Nanobody variants against a Pseudomonas DUF7693 domain-containing protein

The target was a DUF7693 domain-containing protein from Pseudomonas, possibly a single domain of it: MSEQMPLSAREVYQVLKDVAQGVRQLVVLSVCKTDLLTIRAEIDGWQLTLRNEEGSPLCCEYCMAPDGREGSLQHWHRCGTDPAAFLSGWEHSQLERALKNL

The starting binder was a nanobody, numbered sequentially along its chain: QVQLVESGGGLVQAGGSLRLSCAASGFTISSYNMAWFRRAPGKEREFVAAILSRYGRTYYADSVKGRFTISRDHAKNTVSLQMNSLRPEDTAVYYCAANRWVIIYDHNENSFDYWGQGTRVTVSA

In silico complex, binder last:
């Protein structure tokens, strides 16, 4: 099967924005604390890997849309920026505060 | 005010089925995330299944996926857990739990505000 076109950072940003604004809900699937604070999560069928470590901005390392398209931080950096970078300061604060209690 | 009361536990042979029920009072279950947890002898309480408030999305622990089904009945204000193909390792006290909708939902027991007293399920070999 041919590979699908990768997800854009802006598509993933919209999903994160909706969570920050209370329109969608993020469901935590697992938290890995042994190396970096890595959170595997799901938002309405979108599968995400988020990094929320001290001293660094929240970032989205990986996402798979419900339709199977994928995106990763390495790809998005080549094409501009990661999805979380589009969030407003308030939106960042909403997500980071909620994620810190994990 | 808020109460969760589980029922339906009992003794069953391996391969059998049980249906647990959780009656909620003091709140409407449609506004809450509802979950089942269990505590096996000598083990810590673990997540079993959840049904989330707004769109009814369900989640299951890997150990029960395909065998257990969580559902809710808004008219009766109850949540049920249908347990099929039961195994001896499913032996535990099963607890109903609830928390309010939040932007970040977590299956961690510490995130749940309300708990039932539990119902015992014993699966014999």

Nothing was measured at the bench, so every structure and every effect on binding is a model's prediction.

The first candidate carried p.Arg54Ile in the binder's CDR2, where the arginine grazed the target's loop residues Gly22 and Val23. Predicted binding was weaker, and the starting design remained the running best. The variant could not be placed on the target with confidence. A hydrophobic, branched side chain may have been a poor match for the rim of the interface.

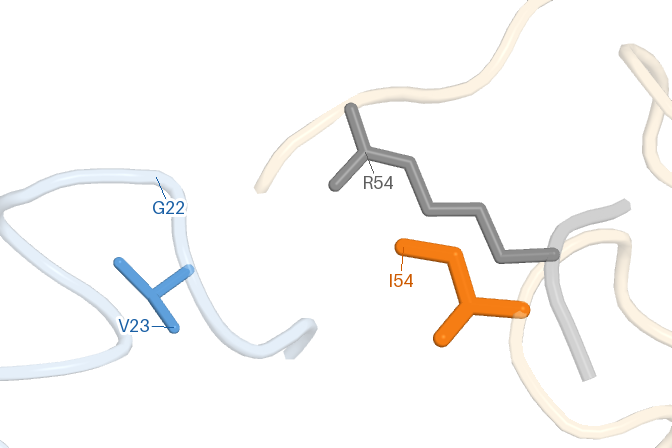
The binder's p.Arg54Ile is shown near target Gly22 and Val23, with the old side chain in gray, the new one in orange and target residues in blue. In every panel, a dashed line is a polar contact in that particular model; the text counts only contacts that most of the models share.

Next came p.Tyr55Ser, at a CDR2 tyrosine that had no consistent contact with the target. The replacement was expected to enhance affinity, and this candidate became the running best. Serine made no lasting contact either, so the contacts did not explain the gain. A small polar residue may simply have suited the loop better.

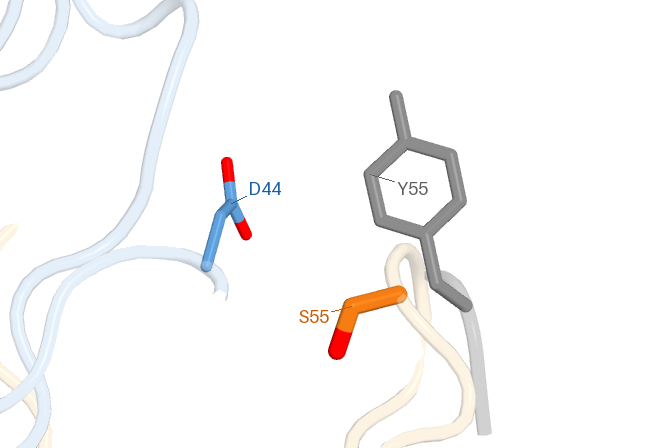
The binder's p.Tyr55Ser is shown with target Asp44.

With Ser55 carried forward, p.Arg54Ile was tried again, the arginine now brushing only target Gly22. Predicted binding was weaker than for the running best. Isoleucine found no stable partner on the target, perhaps because it lacked arginine's reach and its ability to donate side-chain hydrogen bonds.

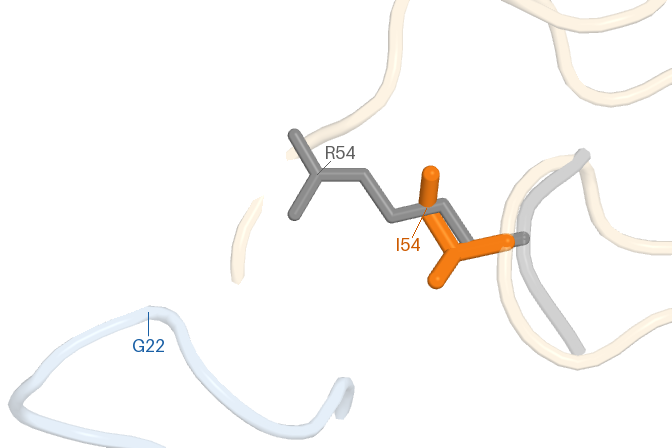
The binder's p.Arg54Ile appears beside target Gly22.

In CDR3, p.Tyr105His replaced a tyrosine that lay against target Gln25 and Val27 and formed backbone-to-backbone hydrogen bonds with Leu26 and Val28. This was expected to reduce affinity greatly. No reliable binding pose emerged. Histidine has the same backbone groups, so its smaller, more polar ring probably gave too little support to the pairing with the target's strand.

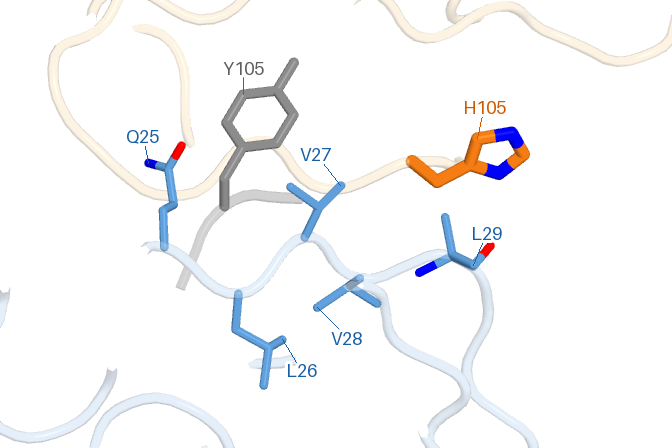
The p.Tyr105His variant is laid onto the earlier design's pose, alongside target Gln25 through Leu29.

The replacement p.Arg57Tyr changed a CDR2 arginine that formed a salt bridge with target Glu42 and rested against Asp44. Predicted binding was far weaker, and the binder's position became uncertain. The likely cause was the loss of a positive charge facing these acidic residues.

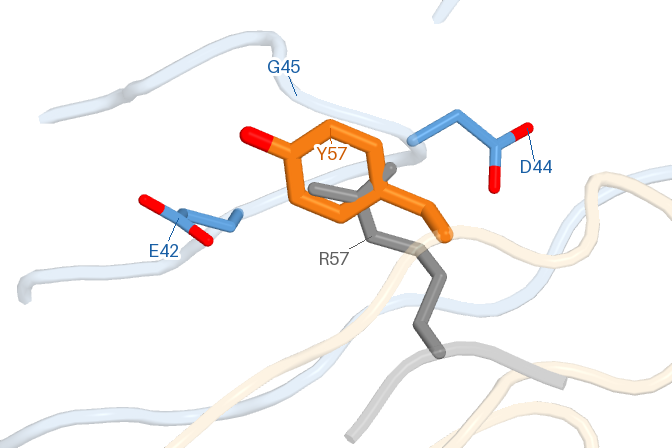
The binder's p.Arg57Tyr is shown with target Glu42, Asp44 and Gly45.

Another candidate, p.Arg57Asn, put a short, neutral amide in place of the same arginine, next to target Glu42 and Asp44. It too was expected to reduce affinity sharply, and it gave no trustworthy pose. Since neither a large aromatic nor a small polar residue could substitute, the site appeared to need arginine's charge, its reach or both.

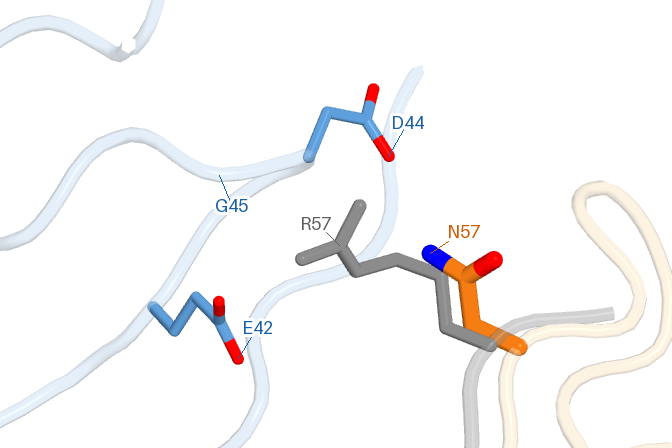
Target Glu42, Asp44 and Gly45 are drawn around the binder's p.Arg57Asn.

With p.Tyr105Phe, the CDR3 ring lying on target Gln25 and Val27 was left without its hydroxyl. Predicted binding was weaker, though the drop was smaller than with histidine. Phenylalanine kept that packing and the backbone hydrogen bonds to target Leu26 and Val28. The six-membered ring therefore seemed to do much of the work, while the contacts did not reveal what the hydroxyl added.

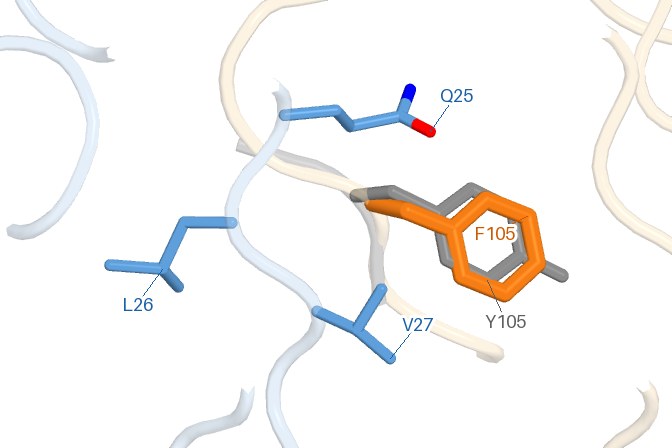
The binder's p.Tyr105Phe is shown against target Gln25, Leu26 and Val27.

In CDR2, p.Tyr59Met replaced a tyrosine that sat against target Val27, Leu29 and Glu42 and also hydrogen-bonded to Glu42. A large reduction in affinity was predicted, and the complex could not be modelled with confidence. Methionine is hydrophobic but has neither a flat ring nor a hydroxyl, so it probably could not serve both the nonpolar and the acidic parts of this surface.

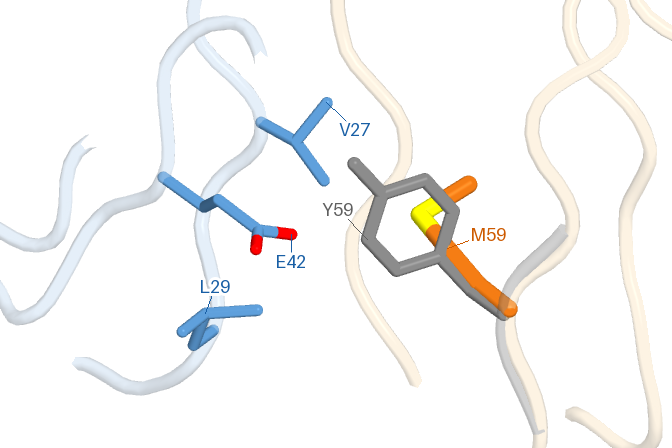
The p.Tyr59Met variant is overlaid on the earlier design's pose, with target Val27, Leu29 and Glu42.

The candidate with p.Arg54Thr returned to the CDR2 arginine that lightly touched target Gly22. Its predicted binding was much weaker, with no dependable pose. Threonine is polar, so hydrophobicity alone could not account for the losses here. Both threonine and isoleucine are uncharged and branched at the beta carbon, and either trait may have mattered, but so faint a contact did not explain so large an effect.

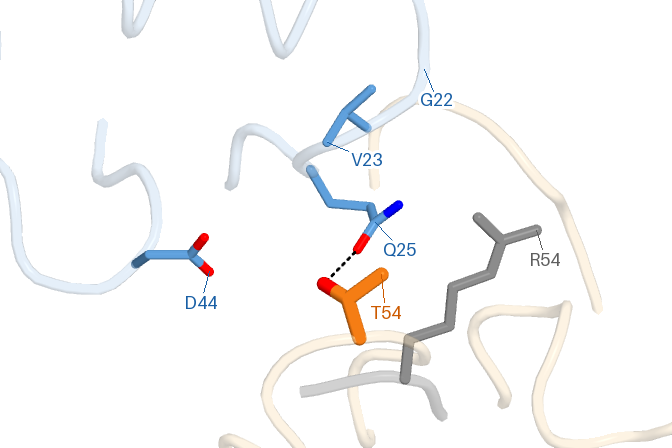
The binder's p.Arg54Thr is shown with target Gly22, Val23, Gln25 and Asp44.

The CDR3 replacement p.Ile104Val shortened a side chain nestled against target Leu26 and the helix residues Ala98 and Leu99. It was expected to reduce affinity greatly. The variant had no well-defined place on the target. Valine is only one carbon smaller, which suggested that this pose relied on filling the hydrophobic patch closely.

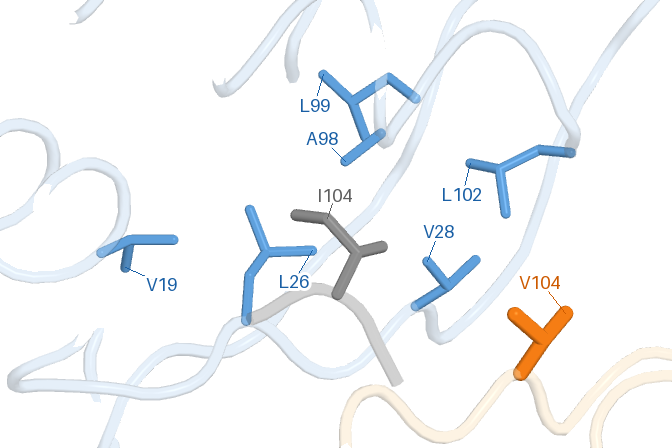
The p.Ile104Val variant is laid onto the earlier design's pose, among target Val19, Leu26, Val28, Ala98, Leu99 and Leu102.

Then p.Tyr105Asn exchanged the CDR3 ring on target Gln25 and Val27 for a small amide. Predicted binding was far weaker, and the pose was unresolved. The result fitted the pattern of histidine and phenylalanine, in which a broad, largely nonpolar ring seemed necessary to hold this stretch against the target's strand.

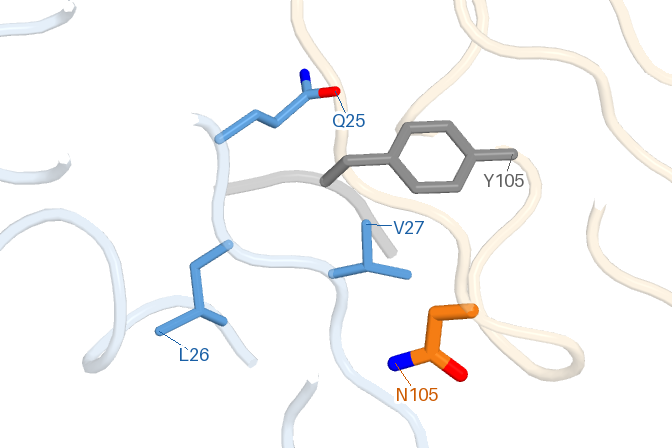
The p.Tyr105Asn variant is superimposed on the earlier design's pose, beside target Gln25, Leu26 and Val27.

Further along CDR3, p.His107Arg replaced a histidine in marginal contact with target Val27 and Val28. The change was expected to reduce affinity. Arginine lay against target Leu29 and hydrogen-bonded to its backbone, but the binder's Tyr59 lost its packing on Leu29 and the binder's Asp106 lost its packing on Val28. The new contacts apparently came at the expense of more useful ones.

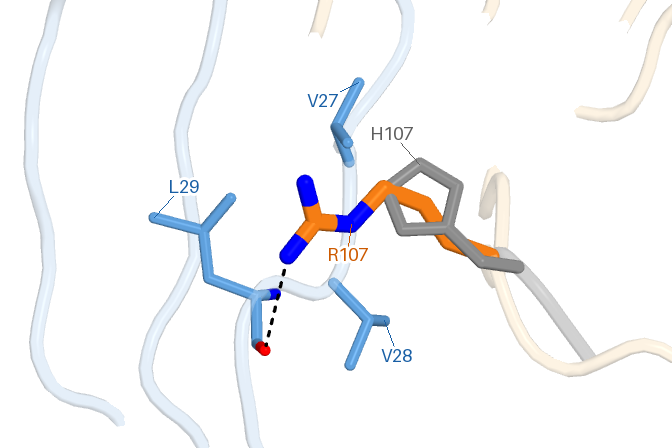
The binder's p.His107Arg is shown with target Val27, Val28 and Leu29.

The next candidate carried p.Asp106Pro, at a CDR3 aspartate that leaned on target Val28 and Leu102. Predicted binding was stronger, and Pro106 joined Ser55 in the running best. The pose shifted, with proline settling against target Val27. The binder's Asn33 and Ser53 gained hydrogen bonds to target Gln25, and its Leu52 met Val27. In exchange, binder Arg57 lost its salt bridge to Glu42, and binder Trp101 stopped packing against Gly22 and Gln25. Proline may have helped by stiffening the loop and removing a charge from a hydrophobic surface, although these effects could not be separated from the wider rearrangement.

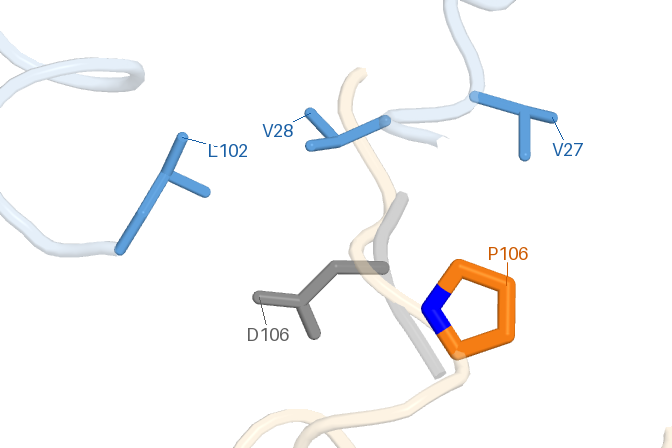
The binder's p.Asp106Pro appears with target Val27, Val28 and Leu102.

On that background, p.Trp101Lys replaced a CDR3 tryptophan whose remaining contact was a hydrogen bond from its backbone to target Gln25. This was expected to enhance affinity, and Lys101 was carried into the running best. Lysine kept the backbone bond, and the salt bridge between binder Arg57 and target Glu42 returned. A flexible, charged side chain plausibly suited a position where the bulky ring no longer had target surface to cover.

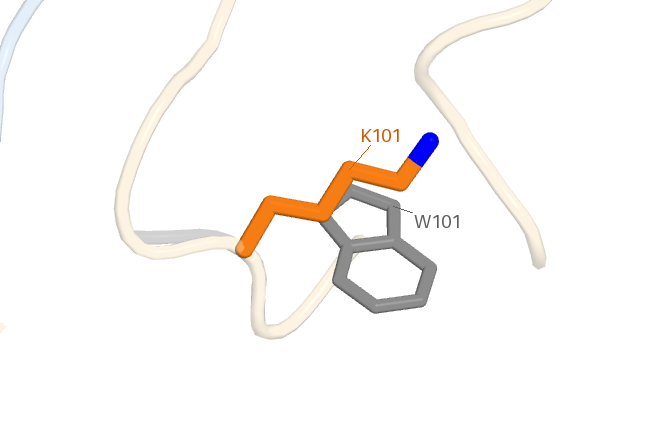
The binder's p.Trp101Lys is shown alone, with no target residue close enough to be drawn.

The replacement p.Tyr105Asn was then repeated in the shifted pose, where the tyrosine lay against target Val28, Val31 and Leu102. Predicted binding was weaker than for the running best. Asparagine retained only the contact with Val28, and was probably too short and polar to span this hydrophobic surface.

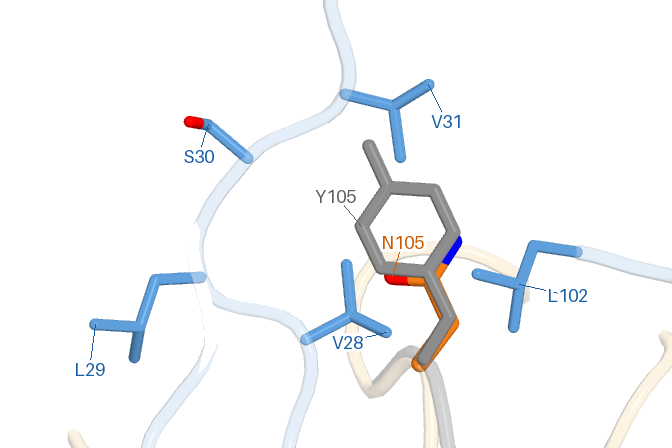
The binder's p.Tyr105Asn is shown with target Val28 through Val31 and Leu102.

In CDR1, p.Asn33Leu replaced the asparagine that hydrogen-bonded to target Gln25. Far weaker binding was predicted. Leucine made no persistent contact with the target, and the backbone bond from binder Lys101 to Gln25 also disappeared. Leucine is similar in size but has no amide, so it likely disrupted the polar network around the glutamine.

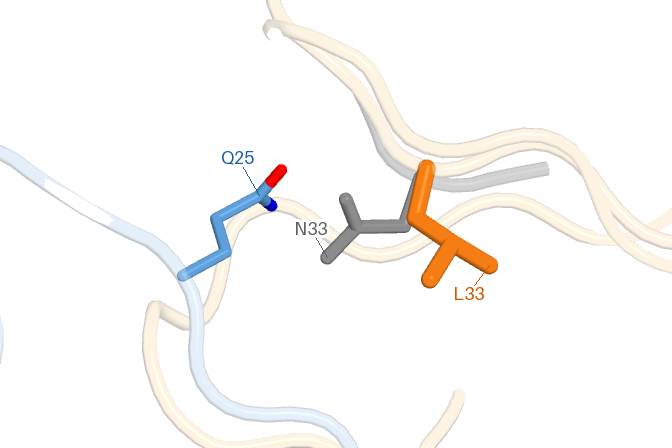
The binder's p.Asn33Leu is drawn next to target Gln25.

With p.Ile103Val, a CDR3 side chain touching target Val19, Leu26 and Ala98 was shortened. Predicted binding was essentially unchanged, and the running best kept its isoleucine. Valine still met Leu26 and Ala98 but not Val19, while binder Arg57 traded its salt bridge with Glu42 for a hydrogen bond to the backbone of target Asp44. The position seemed to tolerate a slightly smaller hydrophobic residue.

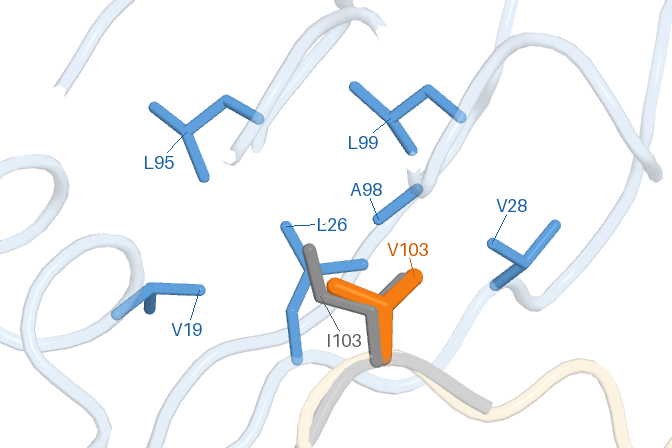
The binder's p.Ile103Val is shown among target Val19, Leu26, Val28, Leu95, Ala98 and Leu99.

The best design overall combined p.Tyr55Ser, p.Trp101Lys and p.Asp106Pro: QVQLVESGGGLVQAGGSLRLSCAASGFTISSYNMAWFRRAPGKEREFVAAILSRSGRTYYADSVKGRFTISRDHAKNTVSLQMNSLRPEDTAVYYCAANRKVIIYPHNENSFDYWGQGTRVTVSA

Its predicted binding was far stronger than that of the starting design, and its interface was modelled with confidence. CDR3 had slipped by about one residue along the target. Binder Ile104 now made the backbone hydrogen bonds to target Leu26 and Val28 that Tyr105 had made, and binder Ile103 lay against Leu26 and Ala98, much as Ile104 once had.

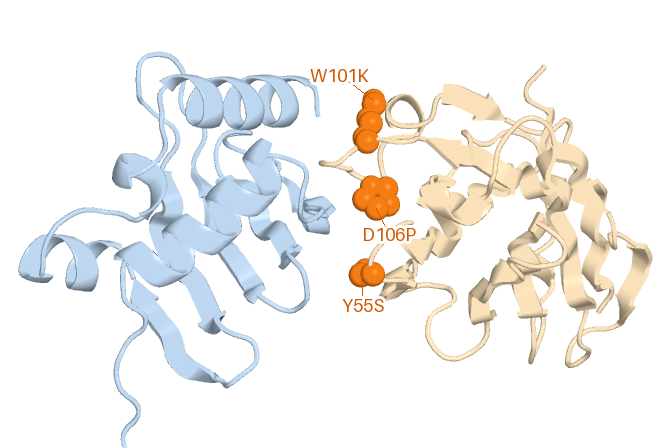
The whole final complex is shown with the target in pale blue, the binder in pale orange and the side chains that differ from the start as orange spheres.

Taken together, the predictions favored a CDR3 that paired its backbone with target Leu26 and Val28, here through Val102 and Ile104, and covered the neighboring hydrophobic surface. That meant isoleucine or valine at binder position 103, tyrosine at 105 and proline at 106, with lysine preferred to tryptophan at 101 once the proline was present. Target Gln25 called for polar partners, supplied by binder Asn33 and Ser53 and the backbones of Arg54 and Lys101. The acidic patch at target Glu42 and Asp44 was best met by a long, positive side chain at binder position 57, with a tyrosine at 59 linking Glu42 to Val27 and Leu29. At the rim, the binder fared best with arginine at 54 and serine at 55.

The predictions disfavored smaller polar residues at binder position 105, leucine at 33, neutral residues at 57, methionine at 59, beta-branched residues at 54, valine at 104 and arginine at 107. Apart from those at 33 and 105, these replacements were tried only before the pose shifted, a caveat that applied most to position 104, whose role changed.